# A nanobody against a minor tail protein from Pseudomonadota

The nanobody covers an exposed β-strand of a Pseudomonadota minor tail protein, with a hydrophobic patch on one side and a loop of small residues on the other. Its CDR3 pairs with that strand through backbone hydrogen bonds, while CDR1, CDR2 and part of the framework meet the loop. All structures and outcomes here are computed rather than measured, and real binding may differ.

Target sequence: MPGTWKSRTRRNRSVLIKDPDATLDYGVDWSDYLEAGETLTMSSWSATPAGELALTGEANGASSASVVVAGGTRGRVYRLTNRVTTSAGRTDERSITIRVEHR

Starting nanobody: EVQLVESGGRLVRTGGSLRLSCAASGDISNIKRIGWFRQAPGKEREVVAEIKLSEDKRWHADFVKGRFTISRDNAKNTVYLQMNSLKPEDTAVYYCAAFESLGGWILILHWGQGTQVTVSS

The predicted pose of the binder on its target:
Amino acid sequence: MPGTWKSRTRRNRSVLIKDPDATLDYGVDWSDYLEAGETLTMSSWSATPAGELALTGEANGASSASVVVAGGTRGRVYRLTNRVTTSAGRTDERSITIRVEHR
Amino acid sequence: EVQLVESGGRLVRTGGSLRLSCAASGDISNIKRIGWFRQAPGKEREVVAEIKLSEDKRWHADFVKGRFTISRDNAKNTVYLQMNSLKPEDTAVYYCAAFESLGGWILILHWGQGTQVTVSS
């Protein structure tokens, strides 16, 4: 997957900086949330405000989930949310804040 | 920067075996997991297996369970996928991905270029 930018230019637990022209793979590590033997069985992604980030390539492993993110309007802030269901029937979500800026 | 290079993909017959390698280099200090994914023509990319490096904890998707095994060389930055009892439906480009932690639960994924596995009838 060609990426033209590293997303790790400023460390913040819930805020990432994305170049509008970049395509980046973001993910959530669910391992500390899951109990022993528990795995993810479903994963979905959404972004607010809608219609600007392109979300593709959604996937999950046993304890992590990922999505490919493209687009975004310079100067805007988006909340990217991963919602999961586990093998124990539990549902929860985590959000990542993305600020779109030219780098 | 994180760099991943897959190798070992080739043409094999049904029932055959193959071992893929994923060599990681660069700034890998924050890589917490490595996974194998595959993508067949016209299909979505799907996870095959993962290894959580700190605990050496391994996971395999149900469609490969008992046939594929993820492992790593503790002395090297290399993760393997041993593929046994190969079937034509295993034909795909296989990618390794490194999961970089940005602190807490947020991940950035880095991908290799992929290695082609073709299983003939």
């Amino acid at each position: 997957m060609p990426g033209t930018w590293k997303s790790r230019t400023r460390r913040n637990r819930s805020v990432l900086i994305k170049d509008p022209d970049a395509t980046l793979d973001y993910g959530v590590d669910w391992s500390d949330y899951l109990e022993a033997g528990e795995t993810l069985t479903m994963s979905s992604w959404s972004a607010t405000p809608a219609g600007e980030l392109a979300l593709t390539g959604e996937a999950n492993g046993a304890s992590s989930a990922s999505v490919v993110v493209a687009g975004g309007t310079r100067g805007r802030v988006y909340r990217l949310t991963n919602r999961v269901t586990t093998s124990a029937g539990r549902t929860d979500e985590r959000s990542i804040t993305i600020r779109v800026e030219h780098r | 920067e994180v760099q991943l290079v897959e190798s070992g993909g080739r043409l094999v017959r049904t029932g055959g075996s193959l071992r893929l390698s994923c060599a990681a280099s660069g700034d890998i200090s924050n890589i917490k997991r490595i996974g194998w994914f595959r993508q067949a023509p016209g299909k979505e990319r799907e996870v095959v297996a993962e290894i959580k490096l700190s605990e050496d904890k391994r996971w395999h998707a149900d469609f490969v369970k008992g046939r594929f095994t993820i492992s790593r060389d503790n002395a090297k930055n290399t993760v393997y996928l041993q593929m046994n009892s190969l079937k034509p439906e295993d034909t795909a480009v296989y990618y390794c991905a490194a999961f970089e932690s940005l602190g807490g639960w947020i991940l950035i994924l880095h991908w290799g270029q992929g290695t082609q596995v073709t299983v003939s009838s």

Numbering is sequential along each chain, not by an antibody scheme. On the target, the strand includes Asp25 to Asp29, the patch Leu16 and Ile96, and the loop Ala59 to Ser63, followed by Ser64 and Ser66. Each variant is made from the best design so far and compared with it.

## The CDR3 strand and its surroundings

The first variant combines Leu107Val and Leu109Asn. Binder Leu107 pairs with the backbone of target Gly27 and lies across Gly27 to Asp29, while Leu109 pairs with target Asp25 and rests against Ser66. Predicted affinity is far lower, and no reliable complex emerges. The strand may need the leucines' nonpolar cover, though their separate contributions are unknown.

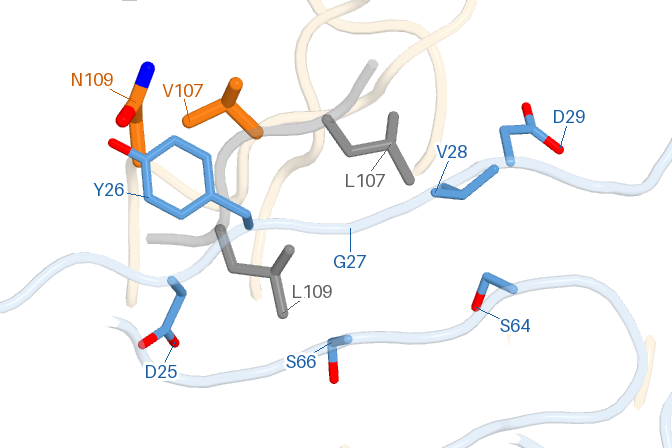
Leu107Val and Leu109Asn beside target Asp25 to Asp29 and Ser66, with old side chains gray, new ones orange and target residues blue. Dashes in these pictures mark polar contacts in a single prediction; the text follows the consensus of the predictions, so the two can differ.

Trp105Val comes with Leu107Thr, again replacing the leucine over the strand. Binder Trp105 pairs with the backbone of target Asp29 and contacts Val28, Asp29, Arg94, Ser95 and Ile96. The modelled interface deteriorates. Both backbone bonds survive, and Thr107 adds a hydrogen bond to target Gly27, but packing shrinks to target Val28 for Val105 and Gly27 for Thr107. Binder Trp111 also loses its packing against target Asp25. Reduced burial is a plausible cause.

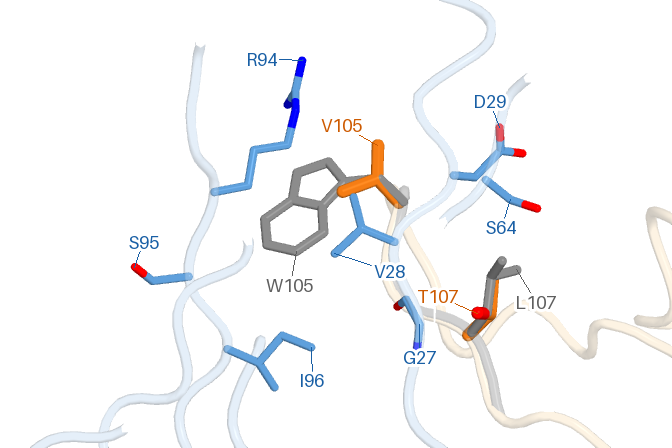
Trp105Val and Leu107Thr with target Gly27 to Asp29 and Arg94 to Ile96.

Glu50Leu and Leu102Gln alter a CDR2 glutamate that only grazes target Gly61 to Ser64 and a CDR3 leucine that sits against target Leu16. The pair is strongly disfavored by the calculation, which cannot place the nanobody with confidence. A polar amide may suit the hydrophobic patch poorly, but either substitution could be responsible.

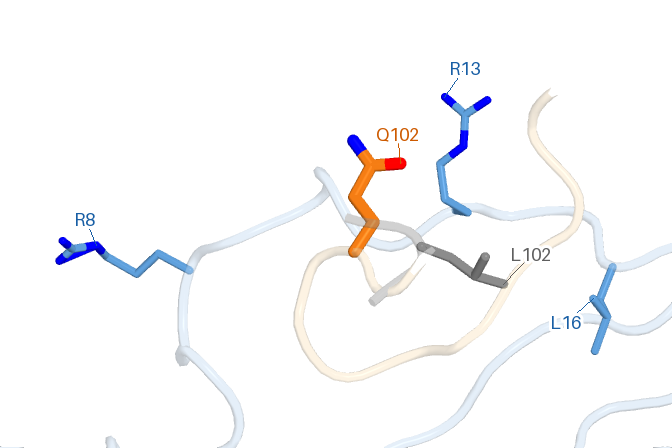
Leu102Gln near target Arg8, Arg13 and Leu16.

Leu107Lys changes only the leucine covering target Gly27 to Asp29. Predicted affinity decreases sharply, with no dependable pose. Although target Asp29 offers an opposite charge nearby, the likely cost of stripping water from lysine argues for a nonpolar side chain here.

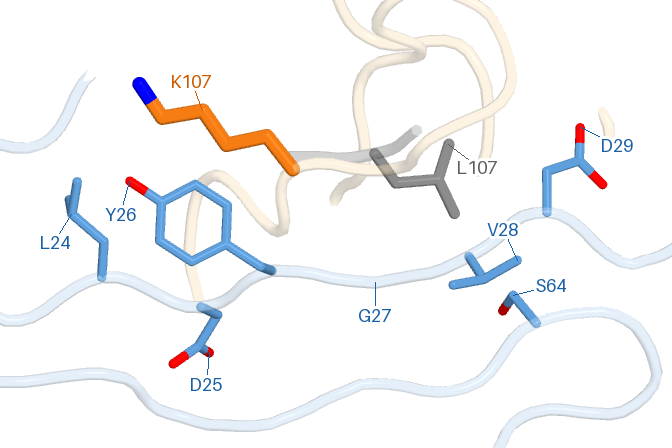
Leu107Lys with target Leu24 to Asp29 and Ser64.

Glu50Asp shortens the glutamate at the edge of the target loop, and Leu109Tyr enlarges the leucine on target Ser66. Predicted affinity is lower. Asp50 merely brushes target Ala62. Tyr109 keeps its backbone pairing, contacts target Gly27, Ala65 and Ser66, and hydrogen bonds to Ser64 and the Ala65 backbone. These added contacts do not explain the decline.

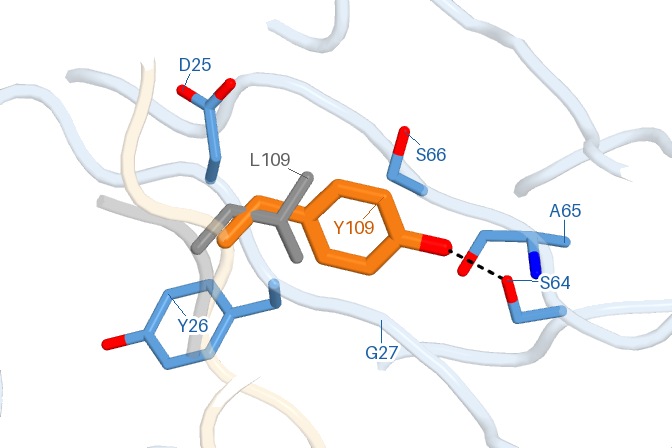
Leu109Tyr between target Asp25 to Gly27 and Ser64 to Ser66.

Ile108Asn replaces the binder residue lying against target Tyr26. The modelled interface deteriorates severely, leaving the pose uncertain. Isoleucine is hydrophobic and favors β-strands, so asparagine probably gives up both packing on the ring and support for the strand.

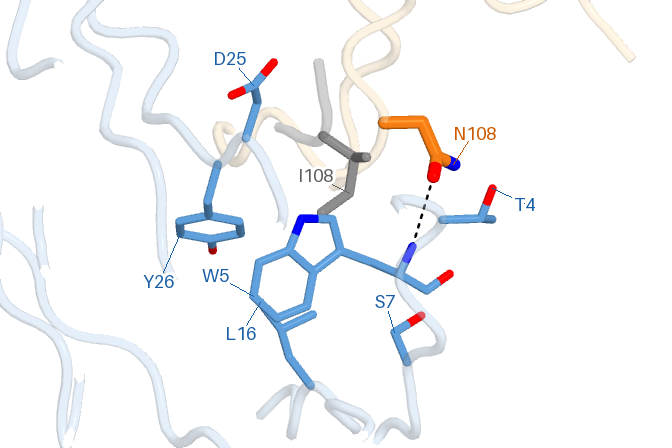
Ile108Asn near target Trp5, Leu16 and Tyr26.

## The CDR3 turn and adjoining strands

Trp105Gly, still made on the starting design, removes the large side chain at target Val28, Asp29 and Arg94 to Ile96. Predicted affinity increases, and this becomes the best design so far. Gly105 retains the backbone bond to target Asp29, and binder Gly104 gains a backbone hydrogen bond to target Arg94. Glycine may let the turn settle in a way that outweighs the lost packing.

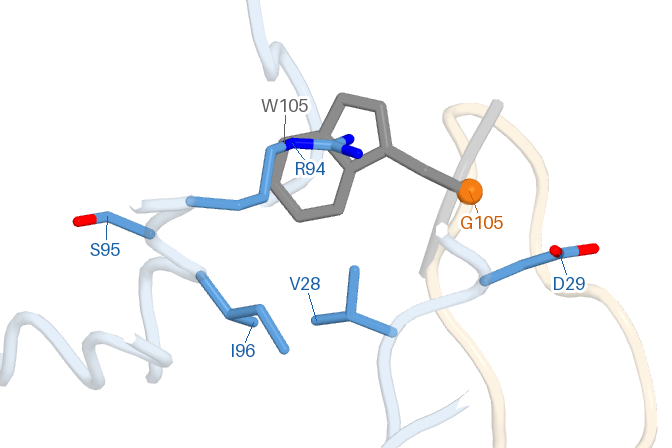
Trp105Gly with target Val28, Asp29 and Arg94 to Ile96.

Gly103Arg adds a charged side chain where the binder has no consistent target contact. Predicted affinity is essentially unchanged, and the substitution is not kept. The arginine finds no lasting partner either, which suggests that it stays in solvent.

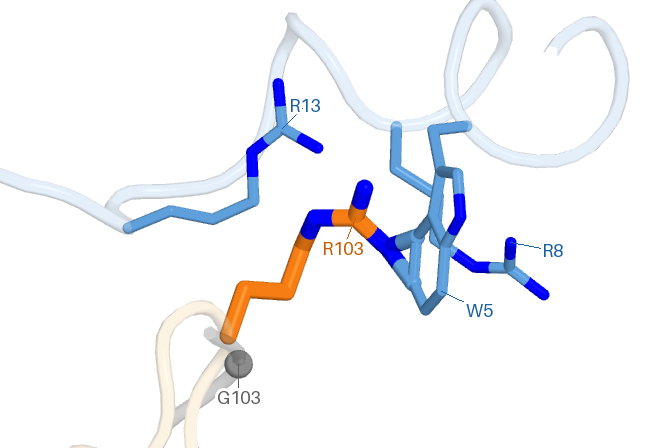
Gly103Arg near target Trp5, Arg8 and Arg13, with the previous binder overlaid on the new pose.

Gly105Lys restores a side chain to the residue paired with target Asp29. The calculation disfavors it. Lys105 keeps that pairing, touches target Asp29, Asp32 and Arg94, and forms a salt bridge with Asp32, but binder Gly104 loses its bond to Arg94. The shape of the turn appears to matter more than an extra charge pair.

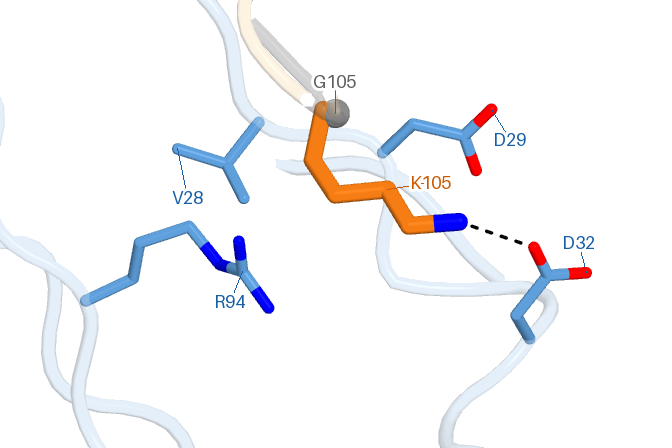
Gly105Lys with target Val28, Asp29, Asp32 and Arg94.

Ile106Thr, Leu107Asn and Leu109Gly together replace the binder side chains on target Ile96, on Gly27 to Asp29, and on Asp25 and Ser66, respectively. Predicted affinity is much lower, and no convincing complex is found. The backbone groups remain available, so strand pairing probably depends on hydrophobic support.

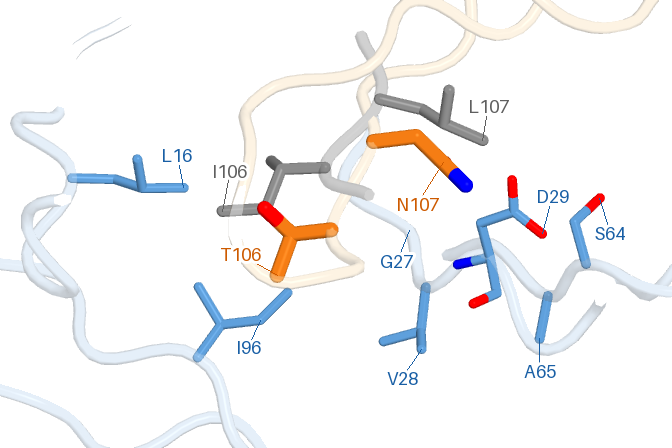
Ile106Thr and Leu107Asn with target Leu16, Gly27 to Asp29 and Ile96.

Leu107Tyr puts an aromatic ring in place of the leucine spanning target Gly27 to Asp29. Predicted affinity decreases. Tyr107 preserves the backbone pairing and hydrogen bonds to target Asp29, but no longer contacts Val28. Leucine's branched shape seems to fit this stretch better than a flat ring does.

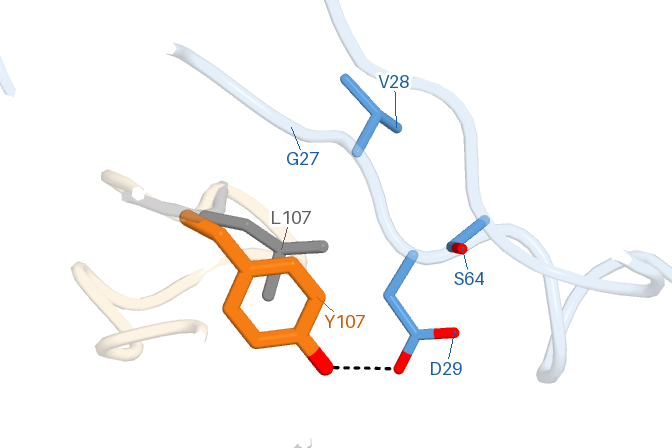
Leu107Tyr over target Gly27 to Asp29 and Ser64.

Phe99Trp accompanies Gly103Arg. In the best design so far, Phe99 only skims target Ser64 and Gly103 has no regular partner. The modelled interface deteriorates greatly, with no trustworthy pose. Because Gly103Arg alone is neutral, the tryptophan is the likelier cause, perhaps through crowding at the base of CDR3.

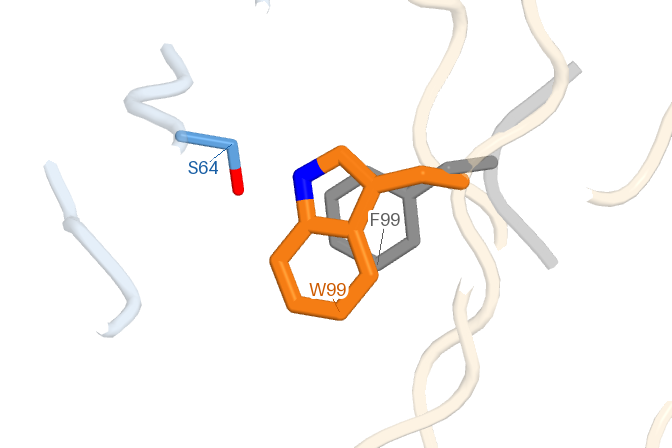
Phe99Trp beside target Ser64.

## CDR1, CDR2 and the hydrophobic patch

Arg33Tyr, Gly104Asp and Ile106Phe arrive together. Binder Arg33 forms a salt bridge with target Asp29 and a hydrogen bond to Ser63, Gly104 bonds through its backbone to target Arg94, and Ile106 rests on target Ile96. Predicted affinity is far higher, and all three are carried forward alongside Gly105.

Tyr33 hydrogen bonds to target Asp29 and Ser63 while lying against Asp29 and Ser64. Asp104 keeps the backbone bond, and Phe106 spreads over target Arg94 to Ile96. The pose shifts, and binder Ile108 leaves target Tyr26. Tyrosine's blend of polar bonding and packing could explain the gain, but no substitution is isolated.

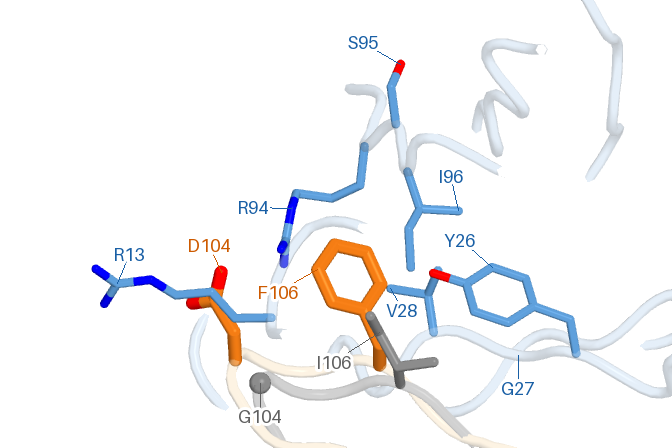
Ile106Phe and Gly104Asp with target Arg13, Tyr26 to Val28 and Arg94 to Ile96.

Tyr33Trp exchanges the ring that bonds to target Asp29 and Ser63 for a larger one. This variant is disfavored by the calculation. Trp33 still lies against target Asp29 and Ser64 but makes neither hydrogen bond, and a new salt bridge from binder Lys32 to Asp29 does not compensate. The tyrosine hydroxyl therefore looks useful.

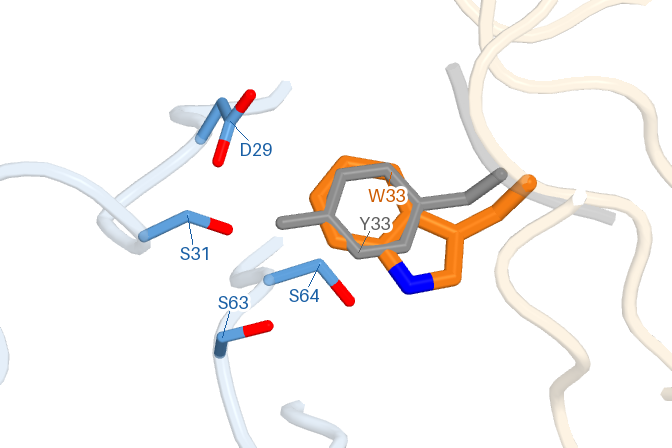
Tyr33Trp among target Asp29, Ser31, Ser63 and Ser64.

Lys52Arg changes a CDR2 lysine that hydrogen bonds to target Ser31, while Phe106Ile removes the ring from target Arg94 to Ile96. The modelled interface improves, making this the best design so far. Arg52 now leans on target Ser31, and Ile106 touches only Ile96. The smaller side chain may fit the patch better, or arginine's broad end may help; the contacts do not settle it.

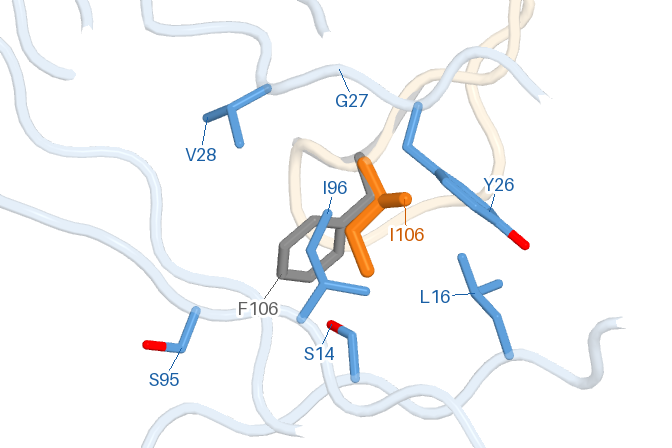
Phe106Ile with target Ser14, Leu16, Ser95 and Ile96.

Arg58Ile, Ile106Pro and Leu109Gly alter a CDR2 residue with no persistent contact, the isoleucine on target Ile96, and the leucine on target Asp25 and Ser66. A large decrease in predicted affinity follows. Ile58 remains without a partner, Pro106 still meets target Ile96, and Gly109 keeps only its backbone bond. Binder Phe99 moves from target Ser64 to Ser66, and binder Lys32 forms a salt bridge with target Asp29. Lost leucine packing and proline's restricted backbone are both plausible costs.

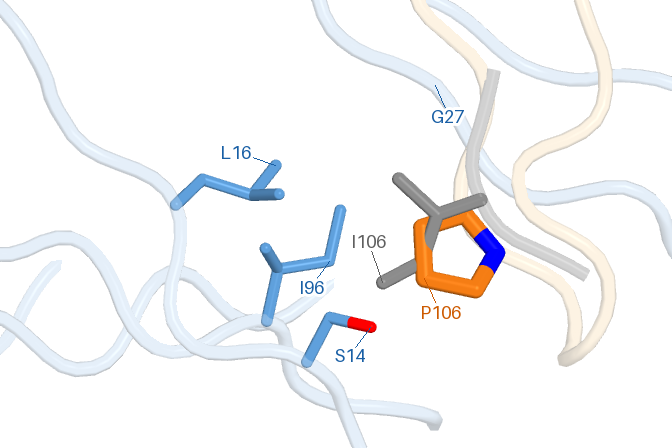
Ile106Pro near target Ser14, Leu16, Gly27 and Ile96.

Trp59Phe and Ile106Phe change the CDR2 ring covering target Gly61 and Ala62 and the CDR3 contact with target Ile96. The calculation strongly disfavors the combination. Phe59 reaches only target Ala62, while Phe106 touches Ser14 and Ile96. Binder Tyr33 and Glu50 lose their contacts with target Ser64, binder Val47 slides from target Ala59 to Asn60 and Gly61, and binder Lys32 gains a salt bridge to Asp29. Since Phe106 also occurs in a favored variant, a looser seat on the loop may be the larger problem, though both substitutions could contribute.

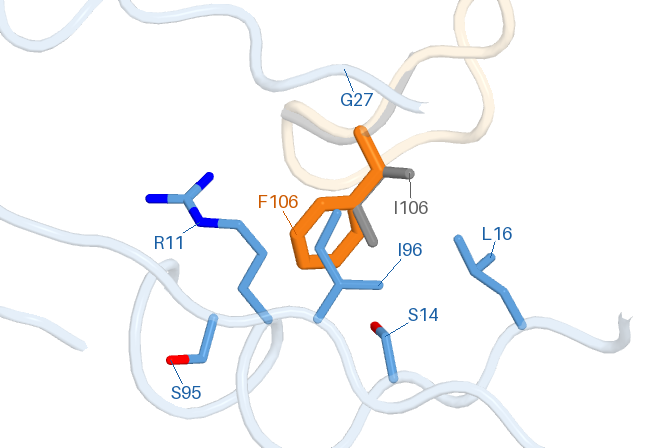
Ile106Phe with target Ser14, Leu16, Ser95 and Ile96.

## The whole interface

The best design overall comes from the Lys52Arg and Phe106Ile variant. It differs from the start by Arg33Tyr, Lys52Arg, Gly104Asp and Trp105Gly, with a confidently modelled interface and far higher predicted affinity.

Final nanobody: EVQLVESGGRLVRTGGSLRLSCAASGDISNIKYIGWFRQAPGKEREVVAEIRLSEDKRWHADFVKGRFTISRDNAKNTVYLQMNSLKPEDTAVYYCAAFESLGDGILILHWGQGTQVTVSS

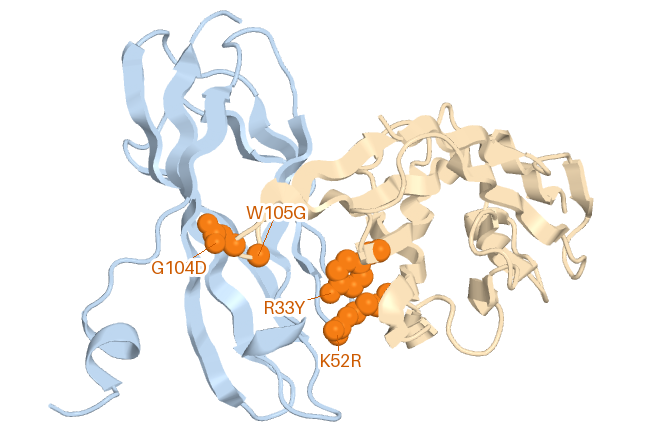
The final complex, with the target pale blue, the binder pale orange and side chains that differ from the start as orange spheres.

The predictions favor a binder that pairs with the target strand and covers it with nonpolar side chains. Binder Gly105, Leu107 and Leu109 bond to the backbones of target Asp29, Gly27 and Asp25. Glycine is preferred at 105 and leucine at 107, each supported by single substitutions. Leu109, and Leu102 and Ile106 on the hydrophobic patch, look worth keeping, although that evidence comes from combined changes. Isoleucine is strongly preferred to asparagine at 108, at least in the starting pose.

Around the target loop, the calculation favors tyrosine at binder position 33, bridging target Asp29 and Ser63, and probably tryptophan at 59 and phenylalanine at 99. Binder Glu50 hydrogen bonds to target Ser64, Arg52 rests on target Ser31, and framework Arg45 and Trp111 engage target Asp25.

The predictions argue against polar or charged replacements along the hydrophobic CDR3 strand, long side chains at 105, and tryptophan at 33 or, probably, 99. Extra contacts alone are a poor guide, since several variants gain hydrogen bonds or salt bridges while predicted affinity falls.